A phenylalanine on one helix of the target, the gamma subunit of dissimilatory-type sulfite reductase, offered an aromatic ring amid an otherwise largely polar site. A nanobody was varied against this surface, each mutant being made from the best design so far, called the reference. Every structure and every change in binding described here was computed, and none was measured.

Target: MATRTIAGKTVQVNDEGFMTNAAEWTREMAPELAQGEGIAELTPAHWKVIDFCRESASNLDGKSPTLRQITTGTGISTKELFALFPKGPAKKVAKISGLGKPEGCV

Starting nanobody: QLQLVESGGGLVQAGGSLRLSCTASGSSFAMGWFRQGPGKEREFVAYILTRSGTTYYADSVKGRFTISRDNAKNTLYLQMNSLKSEDTAVYYCAAAPYRDGDIEMVWGKGTRVTVSS

Modelled complex:
Amino acid sequence: MATRTIAGKTVQVNDEGFMTNAAEWTREMAPELAQGEGIAELTPAHWKVIDFCRESASNLDGKSPTLRQITTGTGISTKELFALFPKGPAKKVAKISGLGKPEGCV
Amino acid sequence: QLQLVESGGGLVQAGGSLRLSCTASGSSFAMGWFRQGPGKEREFVAYILTRSGTTYYADSVKGRFTISRDNAKNTLYLQMNSLKSEDTAVYYCAAAPYRDGDIEMVWGKGTRVTVSS
């Protein structure tokens, strides 16, 4: 396990760059995490997804919801989700939300 | 076993108001309203995150609809004001369960809203 400083706070990350303690995440970290994933600005549509994912993990071990739960629950289409989080939305959403590697993400 | 029961639908004149209710029998991290108009696909209306209380609305309903939740009663509300004929639909309560195998969302049976002009 390694550490990173994000928004002035030190957090633990694994070898693939996923946070390993979801409780360390703060909302102020999301823009910096997003820039590392190639997303320059978090729009309200991005936050709709991020907030949904954080809420799903609040009582669990930091696991992300599936892409299907995200699209079904938020009403955001799969096409729109890929536009918001290009090149691997499941991984990017999890990293930006301070959650662990999504299941089925090889 | 999460179950959802909606109520409050009916016939209303354009410009009028209705309040929908949805009582849940279990826990979820998000609850929301979706609707399906005649000949249309089901579309998102609004959701509320159970713990934080954060809300999101479809652009078509912003400023007219208010989603809220009574956590003690496990009841979701949708206050619909300034109703338009385009709001005519069956309204479905939905809840996102904490991870439960293949279940992405739990849905109610729906309550019909008809807005006459």
């Amino acid at each position: 396990m390694a550490t990173r400083t994000i928004a002035g706070k030190t957090v633990q990350v694994n070898d693939e760059g996923f946070m390993t303690n979801a409780a360390e995440w703060t909302r102020e970290m999301a823009p910096e995490l997003a820039q590392g994933e190639g997303i320059a600005e978090l729009t309200p549509a991005h936050w709709k997804v991020i907030d949904f994912c954080r809420e799903s993990a609040s009582n669990l071990d930091g696991k992300s919801p599936t892409l299907r739960q995200i699209t079904t629950g938020t009403g955001i289409s799969t096409k729109e989700l890929f536009a918001l989080f290009p090149k691997g939305p499941a991984k990017k959403v999890a990293k930006i939300s301070g959650l662990g590697k999504p299941e089925g993400c090889v | 076993q999460l179950q959802l029961v909606e109520s409050g639908g009916g016939l209303v004149q354009a410009g009028g108001s209705l309040r929908l209710s949805c009582t849940a029998s279990g826990s979820s991290f998000a609850m929301g309203w979706f609707r399906q108009g005649p000949g249309k696909e089901r579309e998102f209306v609004a959701y509320i995150l159970t713990r934080s209380g954060t809300t999101y609305y479809a652009d078509s309903v912003k400023g007219r609809f208010t989603i809220s939740r009574d956590n003690a009663k496990n009841t979701l509300y949708l206050q619909m004001n300034s109703l338009k004929s385009e709001d005519t639909a069956v309204y479905y309560c939905a809840a996102a369960p904490y991870r439960d195998g293949d279940i992405e969302m739990v849905w109610g049976k729906g309550t019909r809203v008809t807005v006459s002009s």

Numbering is sequential along each chain and follows no antibody scheme. At the start, binder Phe29, Ala30, Tyr47, Leu49 and Ala96 surrounded that ring, target Phe52. Target Asp51 and Glu55 lay on the same helix, and Arg68, Gln69 and Thr72 on a neighboring one.

Methionine in place of binder Leu49, with aspartate in place of Glu104, was predicted to impair binding severely. Leu49 had rested against target Asp51, Phe52 and Glu55, while Glu104 lay along target Arg68 and Gln69, hydrogen-bonding to the latter through its backbone. The mutant could not be placed reliably, so neither mutation could be singled out.

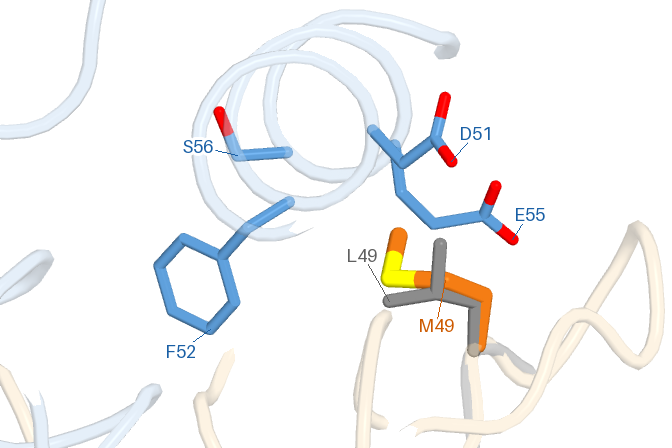
Methionine in place of Leu49, overlaid on the reference pose near target Asp51, Phe52 and Glu55, with the old side chain gray, the new one orange and the target's residues blue. Throughout, dashed lines are the polar contacts of just the one model drawn; the text follows the consensus of the predictions, so the two can differ.

With tyrosine in place of Phe29 and glutamate in place of Arg99, the nanobody was predicted to bind far more weakly. Phe29 had touched target Phe52, Glu55, Ser56 and Gln69, whereas Arg99 only grazed the target around Leu60. No dependable pose emerged, but burying a hydroxyl or reversing a charge could have been costly.

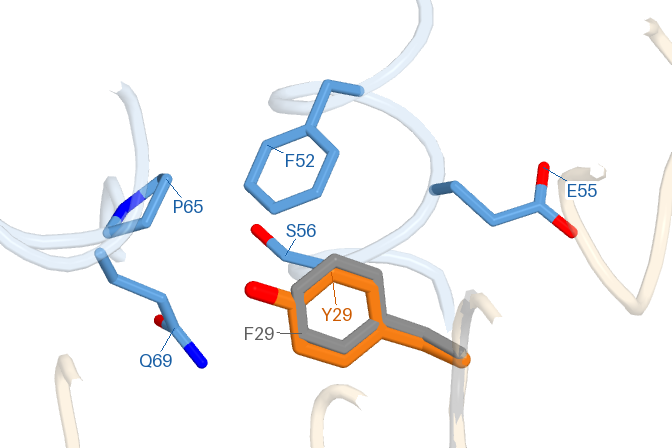
Tyrosine in place of Phe29, overlaid near target Phe52, Glu55, Ser56 and Gln69.

Lysine in place of Tyr56, with serine in place of Ile103, was computed to be highly unfavorable. The tyrosine had covered target Trp47, Lys48 and Asp51, hydrogen-bonding to Asp51 and the Trp47 backbone, while Ile103 scarcely reached target Gln69. A flexible lysine would probably replace that ring poorly, although the mutant's placement was uncertain.

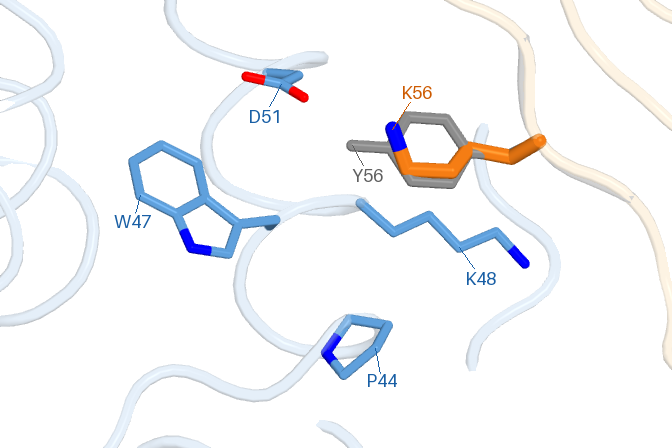
Lysine in place of Tyr56, overlaid near target Trp47, Lys48 and Asp51.

A mutant with phenylalanine in place of Tyr47 and serine in place of Pro97 was predicted to bind worse. Lacking the hydroxyl, Phe47 still met target Lys48 and Phe52 but lost the hydrogen bond to the Lys48 backbone and the contact with Thr74. Ser97 did not keep proline's backbone bond to target Gln69, and the pose shifted. Either loss may have mattered.

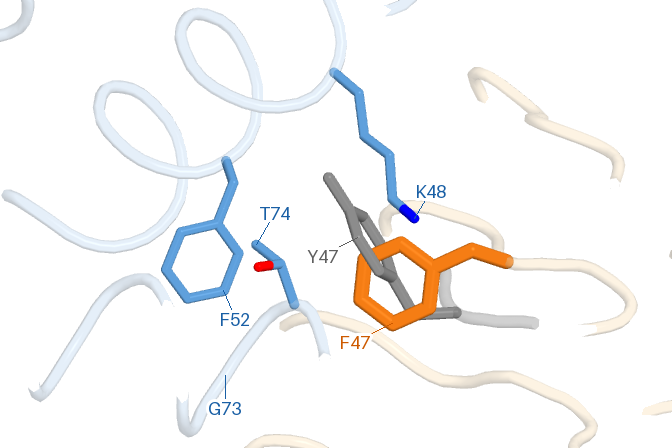
Phenylalanine in place of Tyr47, with target Lys48, Phe52 and Thr74.

Arginine in place of Leu49, with valine in place of Arg51, was predicted to be very damaging. Binder Arg51 had bonded through its backbone to target Glu55. The new contacts could not be established, but the nearby acids apparently did not compensate for changes that included putting a charge beside target Phe52.

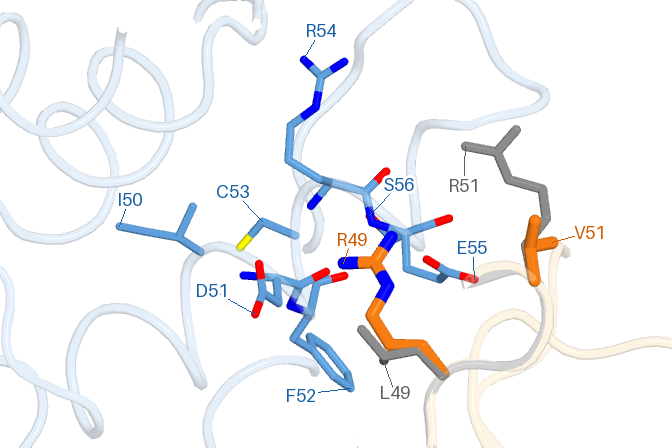
Arginine in place of Leu49 and valine in place of Arg51, overlaid near target Asp51, Phe52 and Glu55.

Arginine in place of Phe29 and threonine in place of Ala96 were together predicted to weaken binding greatly. Both original side chains had given target Phe52 nonpolar company, which polar replacements might have spoiled. No trustworthy complex was available to confirm this.

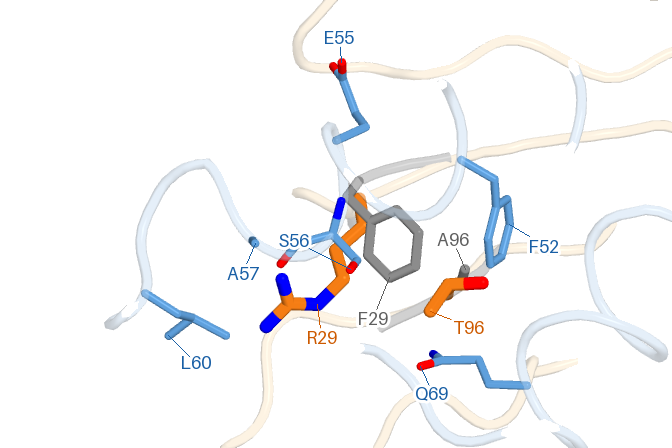
Arginine in place of Phe29 and threonine in place of Ala96, overlaid near target Phe52 and Glu55.

Glutamine in place of Phe29, with tryptophan in place of Ala96, was also computed to be strongly unfavorable. The pair removed one ring beside target Phe52 and added a larger one where only a methyl group had been. Crowding was plausible, though the pose remained unresolved.

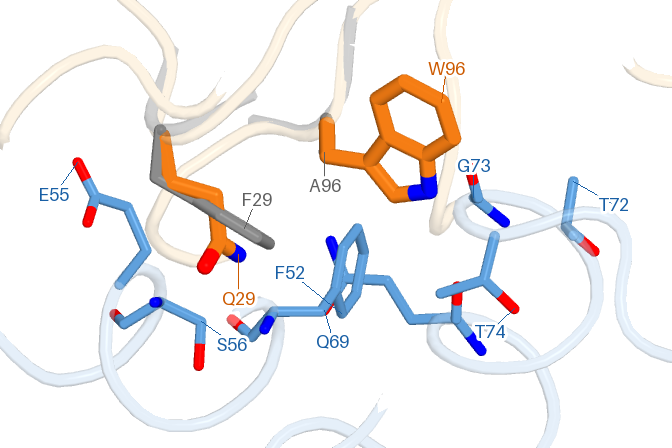
Glutamine in place of Phe29 and tryptophan in place of Ala96, overlaid near target Phe52 and Gly73.

Given glutamine in place of Arg99 and threonine in place of Glu104, the binder was predicted to bind much worse. It had no settled pose. Removing the acid beside target Arg68 may have hurt, but Arg99, despite its marginal contacts, could not be excluded.

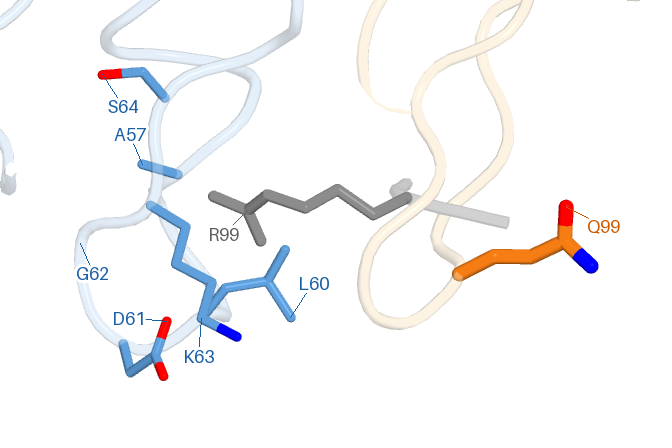
Glutamine in place of Arg99, overlaid near target Leu60, Lys63 and Ser64.

Leucine in place of Phe29, with serine in place of Arg99, was predicted to impair binding sharply. The mutant gave up an aromatic neighbor of target Phe52 and a long side chain near target Leu60. Without a credible pose, the cause stayed open.

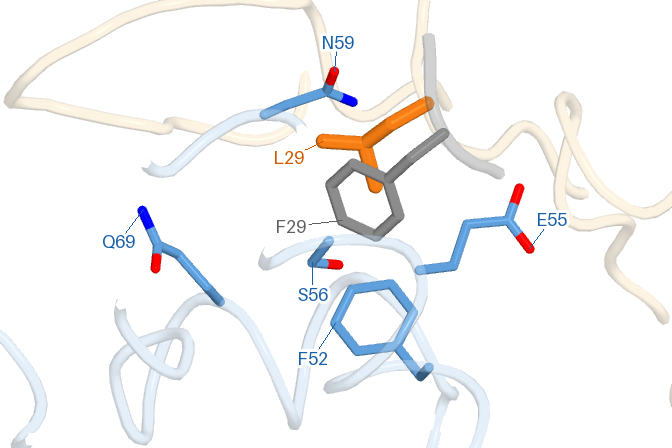
Leucine in place of Phe29, with target Phe52, Glu55 and Ser56.

Leucine in place of Phe29, now with phenylalanine in place of Tyr98, was predicted to improve binding. Leu29 retained only target Ser56, while Phe98 lost the hydrogen bond to target Asn59 and lay against Asn59 and Leu60, a suitable partner for a nonpolar ring. The pose shifted: binder Asp102 formed a salt bridge with target Arg68, and binder Tyr47 and Ala96 reached target Gly73, the tyrosine bonding to its backbone. Binder Ala30 and Phe44 lost contacts. Since Leu29 had just fared badly with another partner, the gain probably depended on Phe98 or on keeping Arg99. This mutant became the reference.

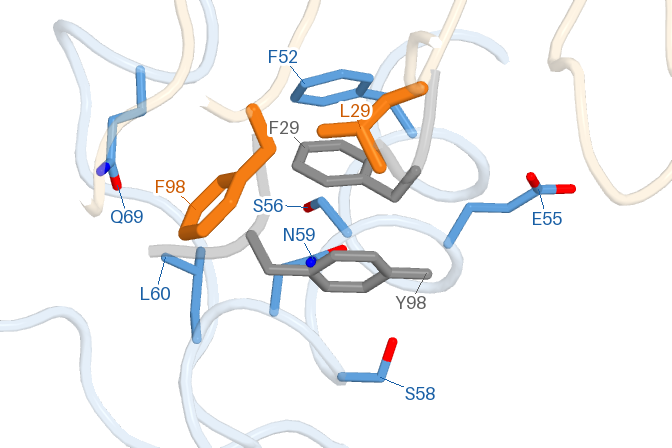
Leucine in place of Phe29 and phenylalanine in place of Tyr98, with target Ser56, Asn59 and Leu60.

Tyrosine in place of Phe98, with methionine in place of Ile103, was predicted to be severely damaging. In the shifted reference, Ile103 had sat against target Phe52 and Gln69, but this mutant found no reliable position. Both mutants combining Leu29 with Tyr98 had now fared poorly, hinting that the hydroxyl was unwelcome, although neither isolated it.

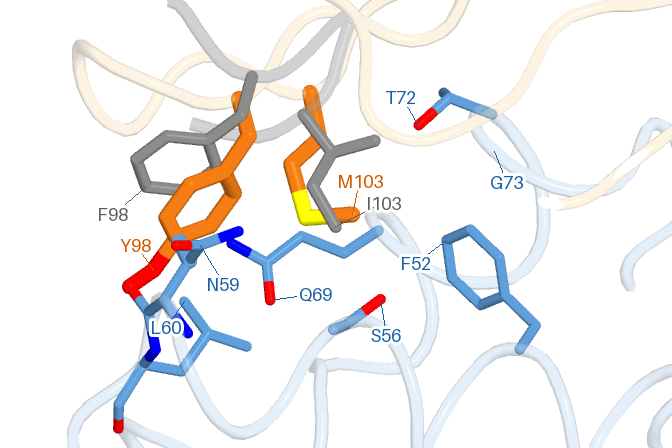
Methionine in place of Ile103 and tyrosine in place of Phe98, with target Phe52, Asn59 and Gln69.

With arginine in place of Thr54 and glutamine in place of Met105, the nanobody was predicted to bind more tightly. Gln105 preserved methionine's contact with target Thr72 and added a hydrogen bond to its backbone, as an amide can. Where threonine had only brushed target Asp51, binder Arg54 lay against both that acid and target Arg27. The added contacts may have outweighed repulsion between the arginines, and both mutations were carried forward.

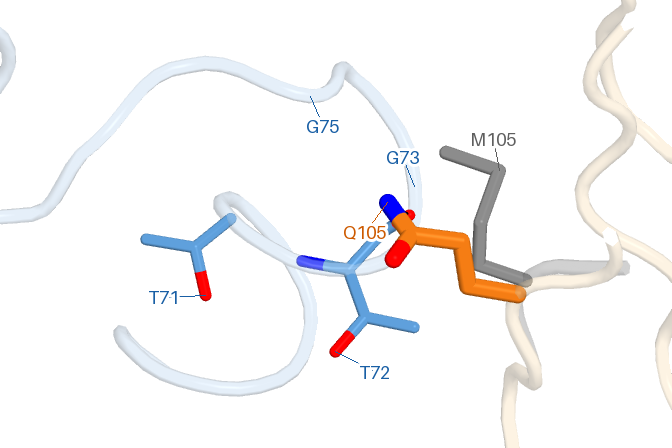
Glutamine in place of Met105, with target Thr71, Thr72 and Gly73.

Valine in place of Ala96, with serine in place of Glu104, was computed to be very unfavorable. Ala96 had fitted against target Gly73, while Glu104 by now hardly met target Thr72. A branched side chain may have lacked room, but no firm pose showed this.

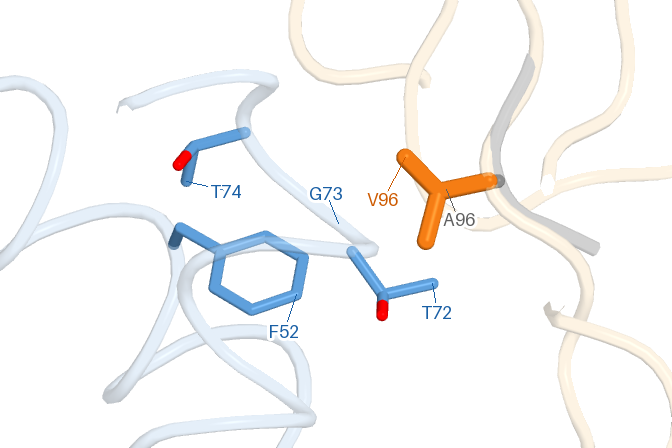
Valine in place of Ala96, overlaid near target Phe52 and Gly73.

Tyrosine in place of Ser52 and valine in place of Ile103 gave a mutant predicted to bind far worse. Binder Ser52 had held target Glu55 through both backbone and hydroxyl, and the bulky tyrosine lost both bonds. Val103 still met target Phe52 and Gln69 and added Thr72, making the serine the likelier loss.

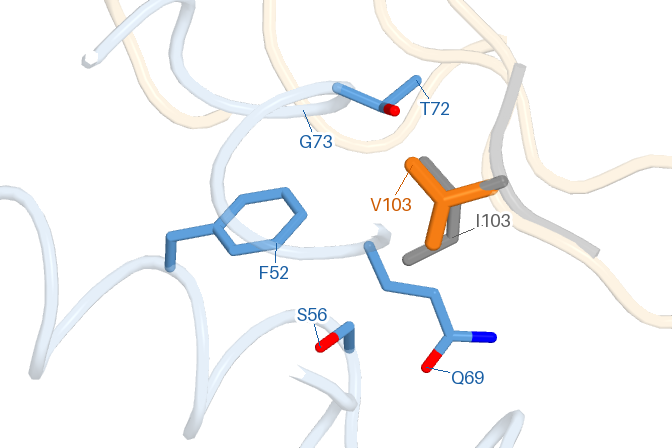
Valine in place of Ile103, with target Phe52, Gln69 and Thr72.

Threonine in place of Ala96, with leucine in place of Ile103, was predicted to impair binding greatly. Extra bulk against target Gly73 or altered branching against target Phe52 could have disturbed a close fit, though the modelled complex was too uncertain to tell.

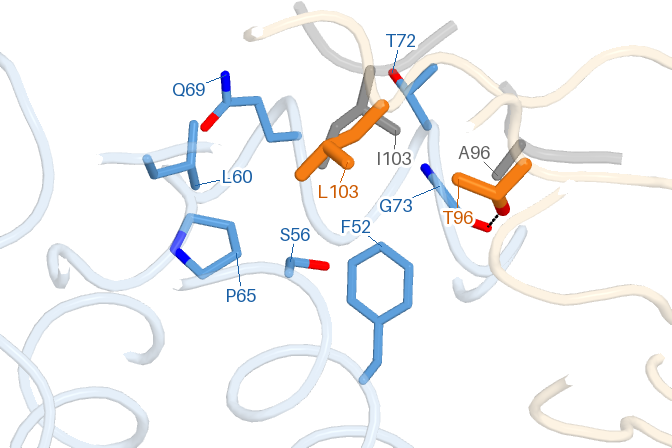
Leucine in place of Ile103 and threonine in place of Ala96, with target Phe52, Gln69 and Gly73.

Aspartate in place of Ala30, with arginine in place of Leu49, was predicted to be highly damaging. Ala30 had only skimmed target Gly73, but Leu49 still covered target Phe52. No convincing pose formed, perhaps because the two new charges were hard to bury.

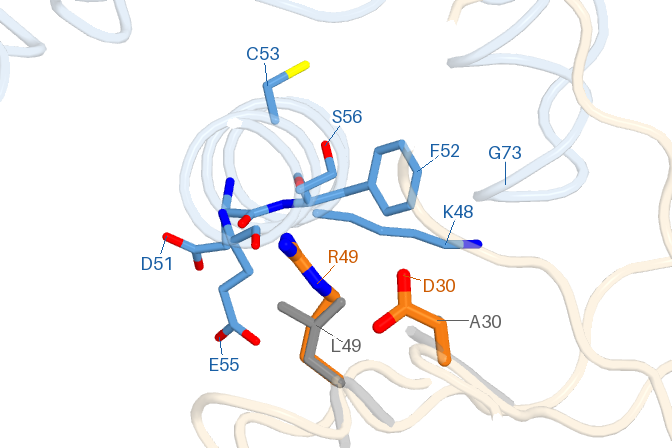
Arginine in place of Leu49 and aspartate in place of Ala30, overlaid near target Phe52 and Gly73.

Lysine in place of Arg51, with tyrosine in place of Pro97, was predicted to be advantageous. Arg51 had only a glancing contact with target Glu55 in the reference, whereas Lys51, also positive, lay against the acid and hydrogen-bonded to it through the backbone. Position 97 made no lasting contact before or after, though it might have influenced the loop's shape. Both mutations entered the reference.

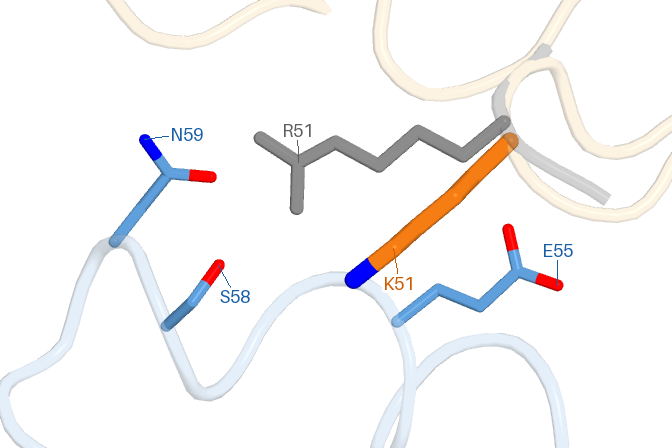
Lysine in place of Arg51, with target Glu55, Ser58 and Asn59.

With tryptophan in place of Leu49 and asparagine in place of Glu104, binding was predicted to be much weaker. Trp49 touched target Lys48 and Phe52 but lost Asp51 and Glu55, suggesting that the indole did not fit leucine's niche. Position 104 remained peripheral, while binder Tyr47 and Gln105 lost packing against target Gly73 and Thr72, respectively.

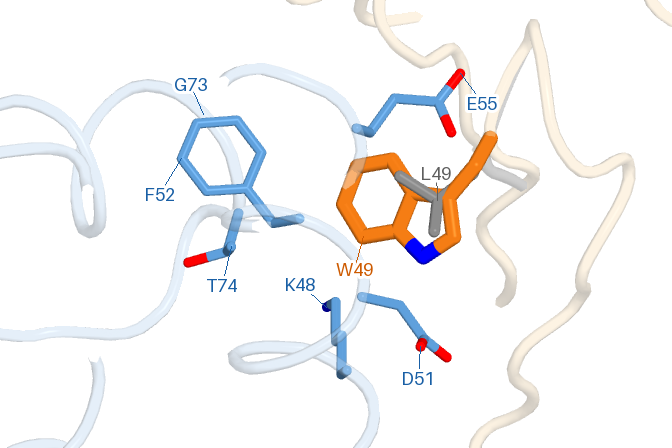
Tryptophan in place of Leu49, with target Lys48, Asp51, Phe52 and Glu55.

Valine in place of Tyr56, with tryptophan in place of Asp102, was computed to be strongly unfavorable. The short valine reached only target Lys48, forfeiting Trp47 and the hydrogen bond to Asp51. Trp102 replaced neither the salt bridge to target Arg68 nor the hydrogen bond to Gln69. Losing polar anchors on both helices probably explained the result.

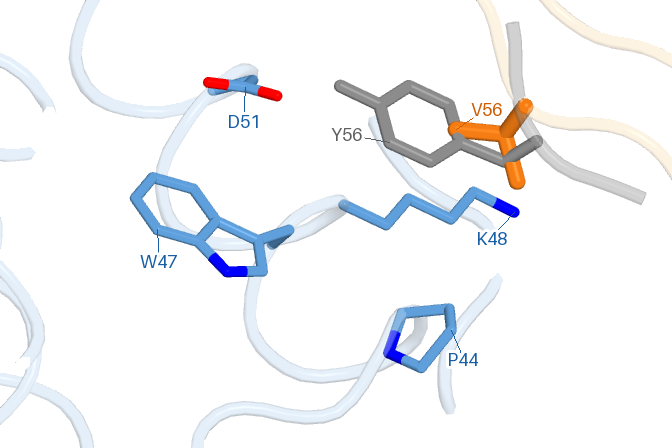
Valine in place of Tyr56, with target Trp47, Lys48 and Asp51.

The best design carried Leu29, Lys51, Arg54, Tyr97, Phe98 and Gln105. Its interface was modelled with confidence, and it was predicted to bind far better than the starting nanobody.

Final nanobody: QLQLVESGGGLVQAGGSLRLSCTASGSSLAMGWFRQGPGKEREFVAYILTKSGRTYYADSVKGRFTISRDNAKNTLYLQMNSLKSEDTAVYYCAAAYFRDGDIEQVWGKGTRVTVSS

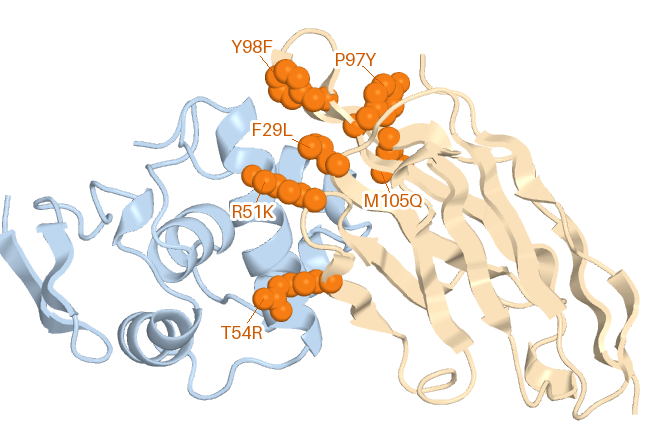
The final complex, with the target pale blue, the binder pale orange and the side chains that differ from the start as orange spheres.

Because mutations came in pairs, the preferences of single positions remained inferences. Around target Phe52, the predictions favored medium-sized aliphatic side chains, binder Leu49 and Ile103. Around these they favored polar anchors: binder Tyr56 for target Asp51, Ser52 and the Lys51 backbone for target Glu55, Asp102 for target Arg68 and Gln69, and Tyr47 and Gln105 for the target backbone at Gly73 and Thr72. A small Ala96 against target Gly73, Phe98 beside target Asn59 and a long Arg54 reaching target Asp51 completed the surface.

The predictions disfavored mutants that enlarged Ala96, put charge or bulk at position 49, reshaped Ile103 or removed the hydrogen-bonding anchors. Every mutant that replaced Arg99 or Glu104 also fared poorly, so even sparse contact did not mark a binder residue as safe to change.